# A nanobody against a PqqD family protein, replacement by replacement

The target is a PqqD family protein from the Asgard group.

Target sequence: MDLDVRPIHSGQRVGLELSRRQIVLKNEEGDTKEVAPLVYVVWRKCNSENTVNDLIEYCVDRTRKSKEFISGIVFDILKDLKNTGFLEY

Starting nanobody, numbered like the target straight along the chain: EVQLVESGGGLVQPGGSLRLSCAASGRTLRIVAMAWFRQAPGQEREFVAGINLITDSTLYADSVRGRFTNSRDNSKNTLYLQMNSLRAEDTAVYYCAASKNPLKPVLDDEKYYNYWGQGTLVTVSS

Backbone model:
């Protein structure tokens, strides 16, 4: 994945699933998706101003985990969000 | 790919302690959660303890809270379960499980985990 790309999210936060503390997103196609809080934060930060590298550095700072570990996680998050209609890049 | 090997099971008296280990090997970099489950004879497999490796948050089944502690050694890709104040009802085969899915962690749902060890038997008996 190109680290200089600036992803842009689509859809809206529409609720909270309380039993598992998941955020509910809805895309423009009407599909809903429950996501963990970290996934929601990454999605929200996809605002055409943050590069993929910026997202990785943010998650490294927040989790205090290695860049190698976090990079893979962020790539998986971005790929899943794009494939399910919540992100473009 | 990922292989999980449990060890540390055995025979122990009520009130005793055991420490279980789960060694992860293979392509372990993307493991984002690990857990212990157990299955007693004639019972369904049940959640014991789990850890989110991104956030370091932990979850325990009510039946073991305060007696069991999850921990891990990052340098060895090893998950530990310290079991104290053991009771006869803790007798079971204990399984280690792992997941690479960061999107919707459900630590207490066995369907969340894709990698499983062979199990280690813990017997608590007088």
């Amino acid at each position: 994945m190109d680290l200089d790309v600036r992803p842009i999210h689509s859809g809206q936060r529409v609720g909270l699933e309380l039993s598992r503390r998941q955020i509910v997103l809805k895309n423009e196609e009407g599909d809903t998706k429950e996501v963990a809080p970290l996934v929601y934060v990454v999605w929200r930060k996809c605002n055409s101003e943050n590069t993929v590298n910026d997202l990785i550095e943010y998650c490294v700072d927040r989790t205090r985990k290695s860049k190698e570990f976090i990079s893979g996680i962020v790539f998986d998050i971005l790929k899943d969000l794009k494939n399910t209609g919540f992100l473009e890049y | 790919e990922v292989q999980l090997v449990e060890s540390g099971g055995g025979l122990v008296q009520p009130g005793g302690s055991l420490r279980l280990s789960c060694a992860a090997s293979g392509r372990t970099l993307r493991i984002v959660a690990m857990a212990w489950f157990r299955q007693a004879p004639g019972q369904e497999r049940e959640f014991v303890a789990g850890i989110n490796l991104i956030t370091d948050s932990t979850l325990y089944a009510d039946s073991v809270r305060g007696r069991f502690t999850n921990s891990r050694d990052n340098s060895k890709n090893t998950l530990y379960l310290q079991m104290n104040s053991l009771r006869a009802e803790d007798t079971a085969v204990y399984y280690c499980a792992a997941s690479k899915n960061p999107l919707k962690p459900v630590l207490d749902d066995e369907k969340y985990y894709n990698y499983w060890g062979q199990g280690t038997l813990v017997t608590v008996s007088s």

No binding was measured for anything described here: the structures and the effects on binding are all computed predictions.

## Arg20, Lys65 and the acidic patches

The first variant carries I31V, L53P and D108Y. In the starting design, Ile31 (CDR1) only grazes the target's Phe69, Leu53 (CDR2) brushes Lys65 and Phe69, and Asp108 (CDR3) forms a salt bridge with the target's Arg20, a loop residue. Together, the three replacements are likely a large setback, and the starting design remains the running best. The modelled complex no longer settles into a placement worth trusting, so new contacts cannot be read. One plausible reason is that tyrosine has no negative charge to offer Arg20.

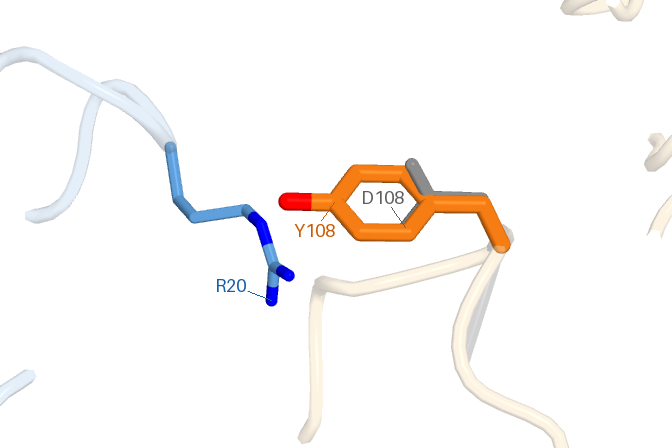
D108Y laid onto the earlier design's pose, with the old side chain in gray, the new one in orange and the target's Arg20 in blue. The close-ups each come from a single predicted structure, whose polar contacts are dashed; the text follows the consensus of the predictions, so the two can differ.

The next variant combines V32I, L53T and D56N. Val32 in CDR1 lies against Phe69 and Ile73 on a target helix, Leu53 touches Lys65 and Phe69 lightly, and Asp56 in CDR2 makes a salt bridge with the target's Lys65. The variant's affinity probably sinks far below the running best, which stays in place. Again the model gives no reliable arrangement to inspect. Asparagine is close to aspartate in size but uncharged, so losing the attraction to Lys65 may contribute.

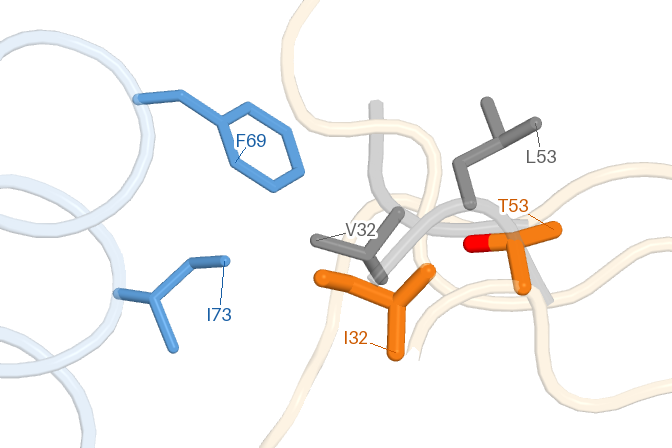
Close-up of V32I and L53T beside the target's Phe69 and Ile73.

R30N, L53D and K104R come next. Arg30 (CDR1) rests on the target's Gly72 and pairs with the acid Asp76, Leu53 has its light contacts, and Lys104 (CDR3) packs against Glu34 on a target strand and forms a salt bridge with it. In this variant, recognition of the target is predicted to be much poorer, and nothing is carried forward. The docked position is too uncertain to show what the new side chains do. R30N removes a positive charge facing Asp76, a likely cost, whereas K104R at least preserves charge.

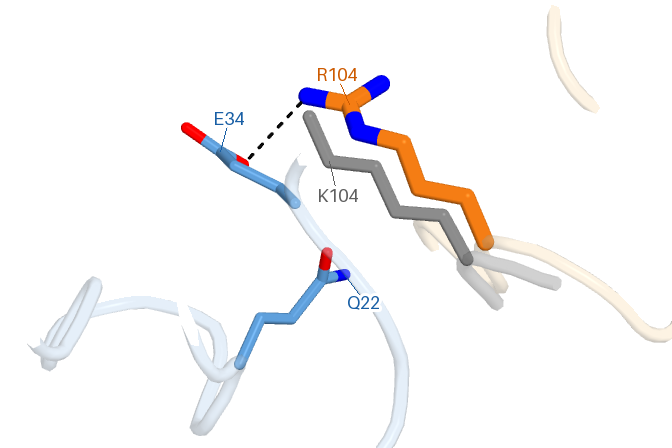
Close-up of K104R with the target's Gln22 and Glu34.

## The helix face beneath CDR2 and CDR3

Here the replacements are D56E, L103Y and P105E. Asp56 bridges to Lys65. Leu103, in CDR3, pairs backbone to backbone with the target's Ala36 and covers Val39, Ile77 and Asp80, while Pro105 lightly touches Gln22 and Ala36. If we introduce all three, what we can expect to see is looser binding, so the running best is kept. This time the modelled pose holds. Glu56 keeps the salt bridge and also packs on Lys65; Tyr103 keeps the backbone pairing but exchanges Val39 for Asp76; Glu105 still makes only light contacts, now including Arg20. Elsewhere, Ile54 gains Leu38 and Val32 loses Phe69. Tyrosine's extra bulk and polar hydroxyl may suit position 103 less well than leucine.

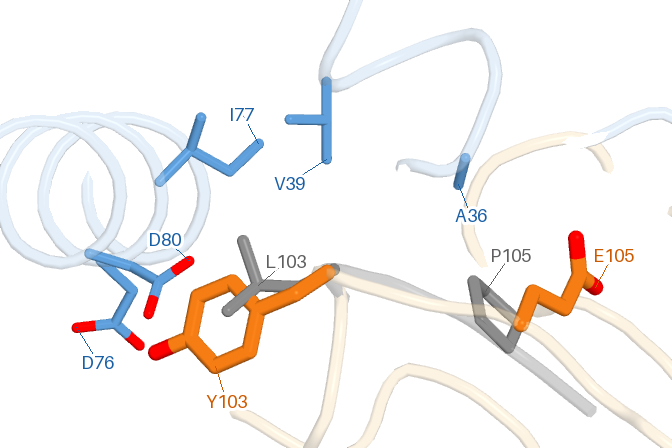
Close-up of L103Y and P105E near the target's Ala36, Val39, Asp76, Ile77 and Asp80.

The following variant has L53Y, P102L and L103P. Leu53 sits lightly by Lys65 and Phe69, Pro102 (CDR3) packs on the target's Ile73, and Leu103 provides the Ala36 pairing and the helix contacts just described. Affinity for the target after these replacements is predicted to be greatly reduced, and the running best is unchanged. The model cannot place this binder convincingly. Proline is smaller and stiffer than leucine, which makes it a doubtful substitute where one residue both covers a greasy surface and pairs through its backbone.

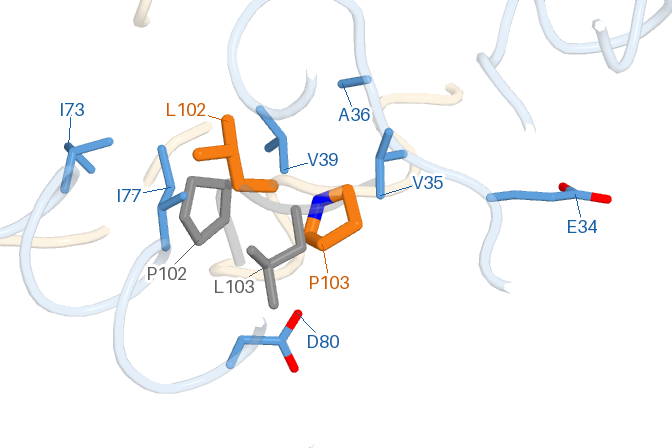
Close-up of L103P and P102L around the target's Glu34, Val35, Ala36, Val39, Ile73, Ile77 and Asp80.

L29I, I54Q and P102I are tried together. Leu29 in CDR1 lies on the target's Glu68 and Phe69, Ile54 in CDR2 on Phe69 and Ile73, and Pro102 on Ile73. The likely effect is that binding gets much weaker; none of the three is retained. No dependable contacts emerge from the model. I54Q puts a polar amide where a greasy side chain meets Phe69 and Ile73, a probable mismatch, though its companions may share the blame.

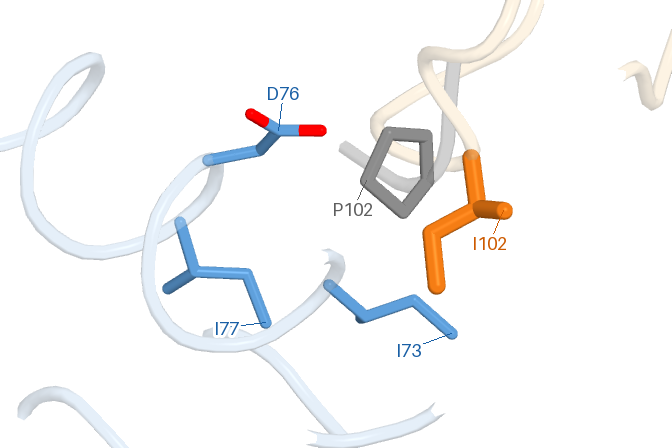
Close-up of P102I with the target's Ile73, Asp76 and Ile77.

## The CDR3 tip along Gln22, Glu34 and Ala36

Three neighboring CDR3 positions change next: N101D, P105D and V106K. Asn101 has no steady contact with the target, Pro105 brushes Gln22 and Ala36, and Val106 packs on Arg20. Together these replacements are likely an improvement, and all three are carried forward in a new running best. Asp101 still makes no steady contact. Asp105 forms a hydrogen bond through its own backbone to the target's Gln22, and Lys106 now only skims Arg20. Lys104, itself unchanged, loses both its packing and its salt bridge with Glu34. The new hydrogen bond may help, but with contacts lost as well, the contacts do not fully explain the gain.

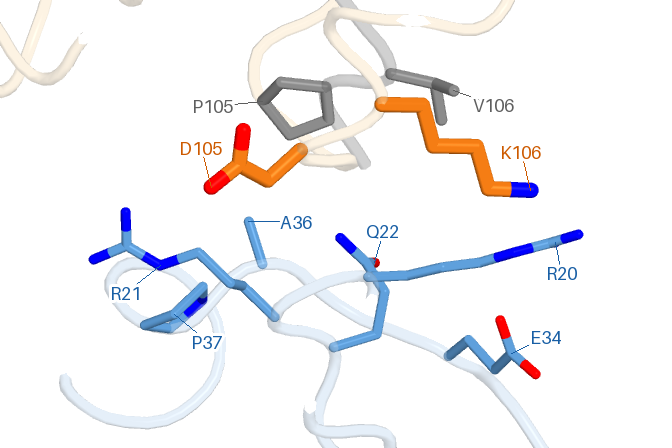
Close-up of P105D and V106K among the target's Arg20, Arg21, Gln22, Glu34, Ala36 and Pro37.

The next variant applies L103I, K104R and D105G to that design. Leu103 pairs with Ala36 through the backbone and packs on Ile77 and Asp80, Lys104 lightly touches Gln22, Glu34 and Ala36, and Asp105 holds the backbone hydrogen bond to Gln22. The variant's affinity probably rises above the running best, and it takes over with all three replacements on board. Ile103 keeps every contact Leu103 had. Arg104 now makes the backbone hydrogen bond to Gln22, while Gly105 merely grazes that residue. Pro102 adds Ile77, and Lys106 gains a salt bridge with Glu34. That pairing of opposite charges is a reasonable contributor, but no single replacement can claim the gain.

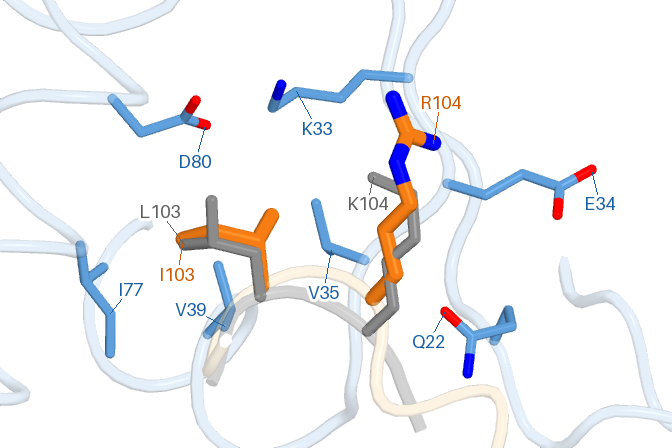
Close-up of L103I and K104R with the target's Gln22, Lys33, Glu34, Val35, Val39, Ile77 and Asp80.

## The helix from Phe69 to Asp80

L29N, D56Q and I103E follow. Leu29 covers Glu68 and Phe69, Asp56 pairs with Lys65, and Ile103 combines its backbone pairing to Ala36 with packing on Ile77 and Asp80. In this variant, recognition of the target is expected to be far poorer, so the running best stands. The predicted complex is too unsettled to yield contacts. Glutamate at 103 would bring a negative charge close to the target's own Asp80 and against greasy Ile77, which probably counts against it.

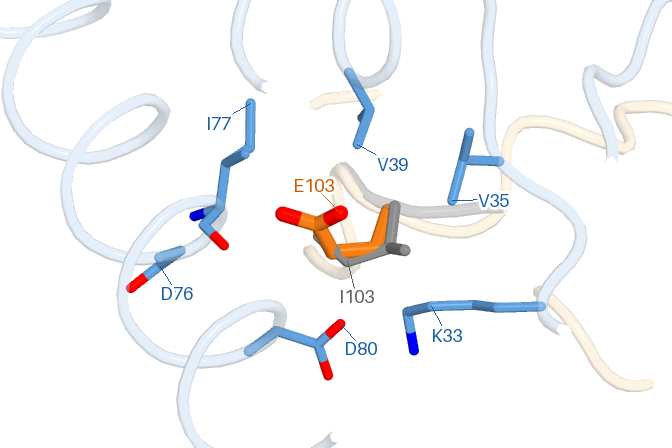
I103E laid onto the earlier design's pose, with the target's Lys33, Val35, Val39, Asp76, Ile77 and Asp80.

The next set is V32L, L53E and I103Y. Val32 packs on Phe69 and Ile73, Leu53 makes its slight contacts with Lys65 and Phe69, and Ile103 is again the residue over Ile77 and Asp80. If we introduce these, what the model leads us to expect is much looser binding, and they are dropped. It offers no trustworthy view of the new side chains. As with the earlier L103Y, the larger, partly polar tyrosine may fit poorly here.

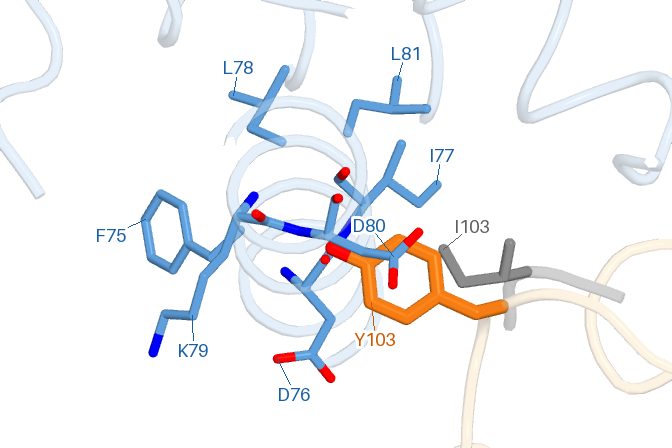
I103Y laid onto the earlier design's pose, with the target's helix residues Phe75 to Leu81.

R30Y, I54T and K106L touch three separate contacts: Arg30 with Gly72 and Asp76, Ile54 with Phe69 and Ile73, and Lys106 with Glu34. Affinity for the target after this change is predicted to be strongly reduced, leaving the running best as it was. The binder has no firm modelled position. Threonine is smaller and more polar than isoleucine, so it probably covers Phe69 and Ile73 less well; two positive charges facing acids disappear too, and the effects cannot be separated.

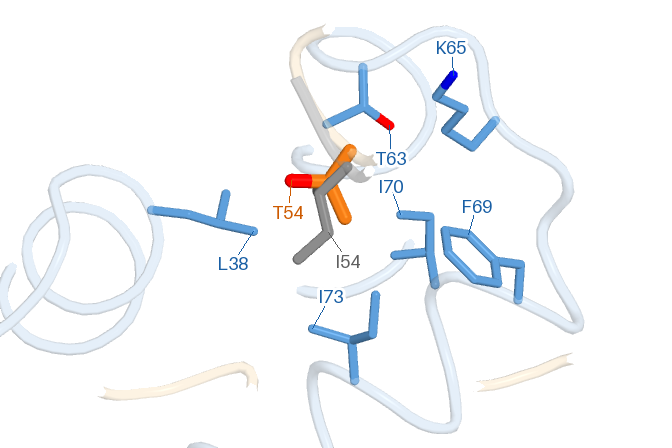
Close-up of I54T with the target's Leu38, Thr63, Lys65, Phe69, Ile70 and Ile73.

L53F, L59F and I103Q are next. Leu53 and Leu59, both in CDR2, make only light contacts, the first with Lys65 and Phe69 and the second with Arg21, while Ile103 carries its usual larger share. The likely effect is that binding gets much weaker, and the running best keeps its place. The modelled interface is not defined well enough to describe. Glutamine's polar amide is a poor match for Ile77, a plausible part of the loss.

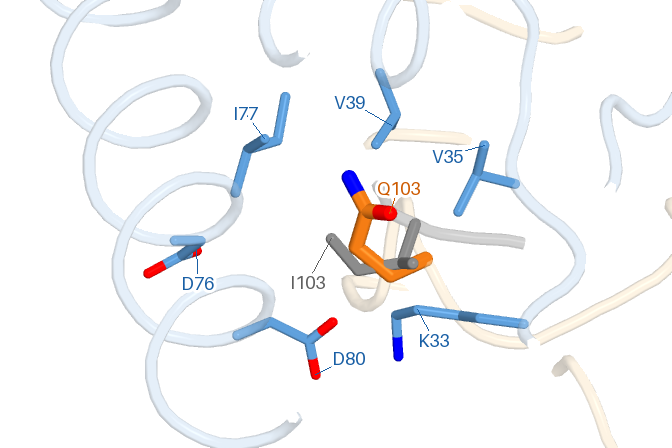
I103Q laid onto the earlier design's pose, with the target's Lys33, Val35, Val39, Asp76, Ile77 and Asp80.

## Ala36 and the neighboring helix

This variant holds D56L, I103F and G105N. Asp56 bridges to Lys65, Ile103 pairs with Ala36 and packs on Ile77 and Asp80, and Gly105 brushes Gln22. The combination is likely a severe setback, and is not adopted. Where the new residues would sit remains unclear. D56L gives up the charge facing Lys65, but I103F and G105N could matter just as much.

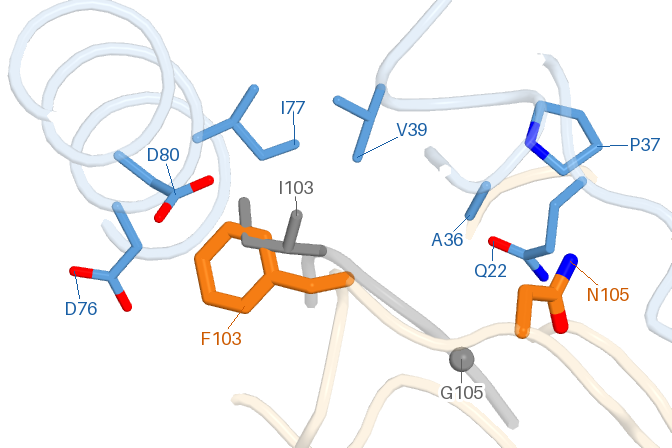
Close-up of I103F and G105N near the target's Gln22, Ala36, Pro37, Val39, Asp76, Ile77 and Asp80.

I103F and G105N appear again, now with R30K in place of D56L. Arg30 rests on Gly72 and pairs with Asp76; the other two have the contacts just given. The variant's affinity probably sinks far below the running best, which remains. Now there is a pose to examine. Lys30 retains both of arginine's contacts. Phe103 keeps its predecessor's and adds Asp76. Asn105 packs on Arg21 and Ala36, bonds to Gln22 through its backbone, and reaches the backbone of Arg21 with its side chain. Ile54 gains Leu38, but Pro102 loses Ile73 and Ile77, and Arg104 loses its bond to Gln22. Phenylalanine's greater bulk may disturb this packing, though the contacts hardly account for so large a drop.

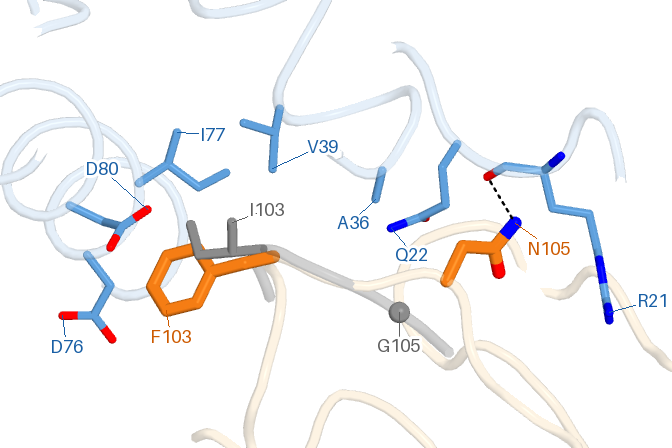
Close-up of I103F and G105N with the target's Arg21, Gln22, Ala36, Val39, Asp76, Ile77 and Asp80.

I54L, I103L and R104S come together. Ile54 packs on Phe69 and Ile73, Ile103 on Ile77 and Asp80 beside its Ala36 pairing, and Arg104 bonds to Gln22 through its backbone. In this variant, recognition of the target is predicted to be much poorer, so isoleucine and arginine stay. Leu54 preserves both contacts, and Ser104 preserves the backbone bond. Leu103 keeps Ala36 and Asp80 but loses Ile77, and Val32 loses Phe69, while Asp109 gains packing and a salt bridge with Arg20. The lost greasy contact at Ile77 may hurt, but it does not explain the size of the effect.

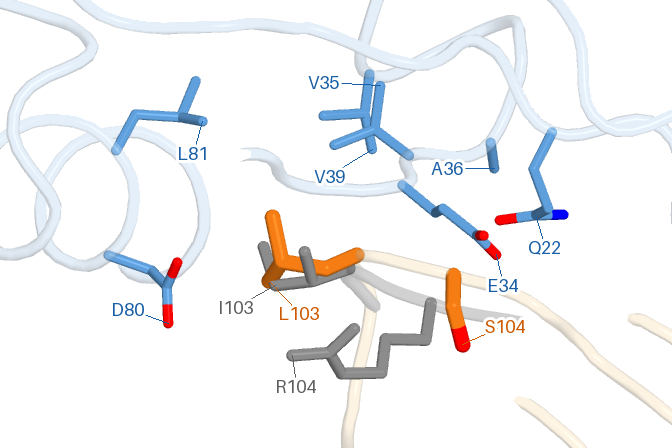
Close-up of I103L and R104S with the target's Gln22, Glu34, Val35, Ala36, Val39, Asp80 and Leu81.

## From the CDR1 and CDR2 surface to the end of CDR3

The replacements here are L29F, I54R and R104V. Leu29 packs on Glu68 and Phe69, Ile54 on Phe69 and Ile73, and Arg104 has its backbone bond to Gln22. If we introduce them, what we should see, according to the model, is far looser binding; the running best is retained. The complex finds no credible arrangement. I54R sets a charged side chain against a greasy surface, which is probably unfavorable.

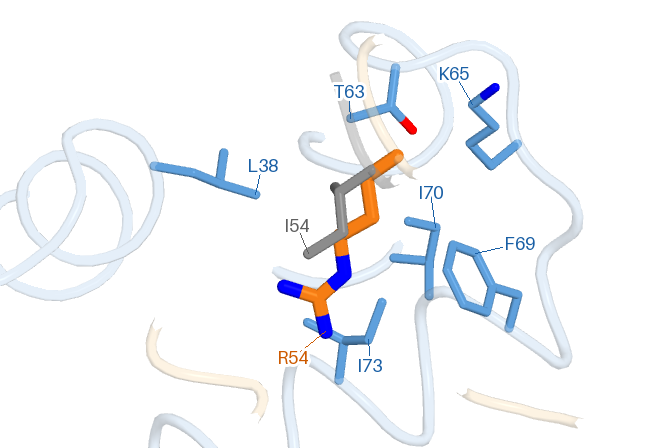
I54R laid onto the earlier design's pose, with the target's Leu38, Thr63, Lys65, Phe69, Ile70 and Ile73.

R104N, G105Y and D109W alter the CDR3 edge. Arg104 bonds to Gln22 through its backbone, Gly105 grazes the same residue, and Asp109 lightly touches Arg20. Affinity for the target after these replacements is predicted to be about unchanged, and they are not carried forward. Asn104 packs on Gln22 and Glu34 and hydrogen-bonds to Glu34, Tyr105 packs on Ala36, and Trp109 has no steady contact. Arg30 adds packing on Asp76, while Val32 loses Phe69 and Lys106 loses its salt bridge with Glu34. Gains and losses may roughly cancel.

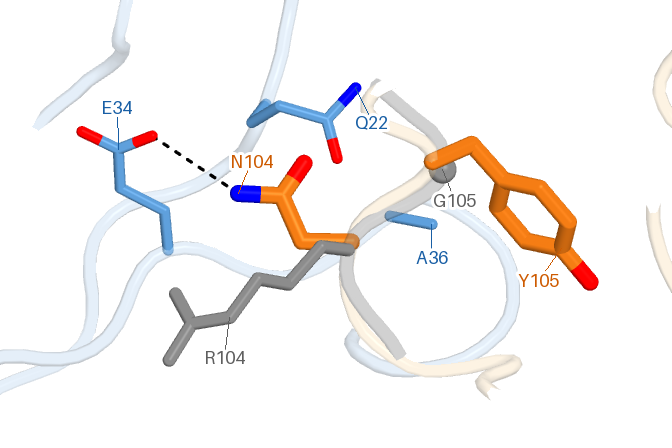
Close-up of R104N and G105Y with the target's Gln22, Glu34 and Ala36.

L29I, R30E and L53V return to CDR1 and CDR2. Leu29 packs on Glu68 and Phe69, Arg30 rests on Gly72 and pairs with Asp76, and Leu53 touches Lys65 and Phe69. The likely effect is that binding gets weaker, and the running best stays. Ile29 only skims Phe69, Glu30 has no steady contact, and Val53 matches leucine's light touch. Asp108 gains packing on Arg20, but Pro102 loses Ile77. Glutamate would repel Asp76 rather than attract it, a likely part of the loss.

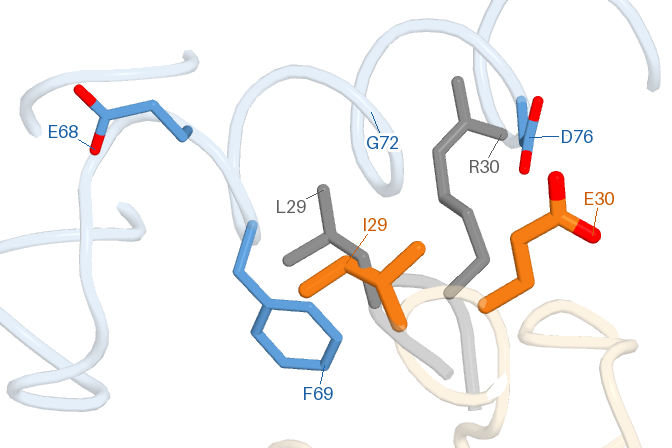
Close-up of L29I and R30E with the target's Glu68, Phe69, Gly72 and Asp76.

## The complete interface

The overall best design is therefore the one carrying N101D, L103I, K104R, P105G and V106K relative to the start. Its affinity is predicted to be far above the starting design's, with moderate confidence in the modelled interface.

Final sequence: EVQLVESGGGLVQPGGSLRLSCAASGRTLRIVAMAWFRQAPGQEREFVAGINLITDSTLYADSVRGRFTNSRDNSKNTLYLQMNSLRAEDTAVYYCAASKDPIRGKLDDEKYYNYWGQGTLVTVSS

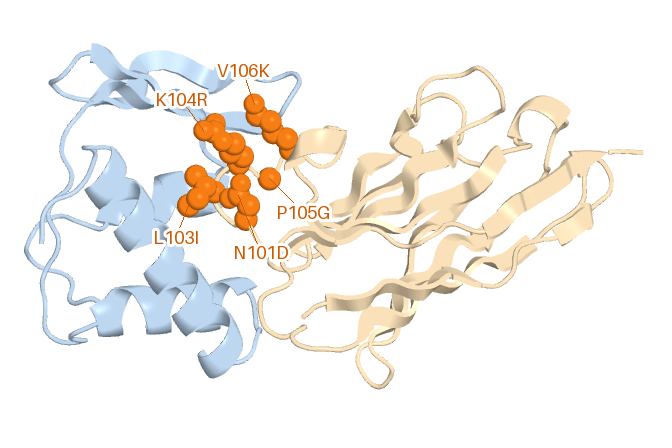
The whole final complex, with the target in pale blue, the binder in pale orange and the side chains that differ from the start as orange spheres.

## What this target wants from a binder

The predictions favor a greasy center ringed by matched charges. At 103, a branched aliphatic residue over Ile77 and Asp80 looks best: isoleucine is in the final design, while every variant with an aromatic, polar, acidic or proline replacement there falls behind. Ile54, Val32 and Leu29 serve the surface around Phe69 and Ile73. Polar or charged side chains at 54 look risky, and even similar greasy ones at these three positions appear only in losing variants, always with companions.

Around that center, the predictions favor a positive charge at 30 for Asp76, a negative one at 56 for Lys65 and, on the evidence of a single variant, a negative one at 108 for Arg20. Keeping the charge is not sufficient: variants with R30K or D56E preserve the salt bridge yet still lose.

Positions 104 and 105 seem more tolerant, since asparagine and tyrosine there, alongside D109W, leave predicted affinity level. Contact with Gln22 or Glu34 is useful at this edge, but Lys106's salt bridge does not look indispensable. Leu53 and Pro102 are best left alone for now, as no replacement at either has appeared in a winning variant, though none was tested by itself.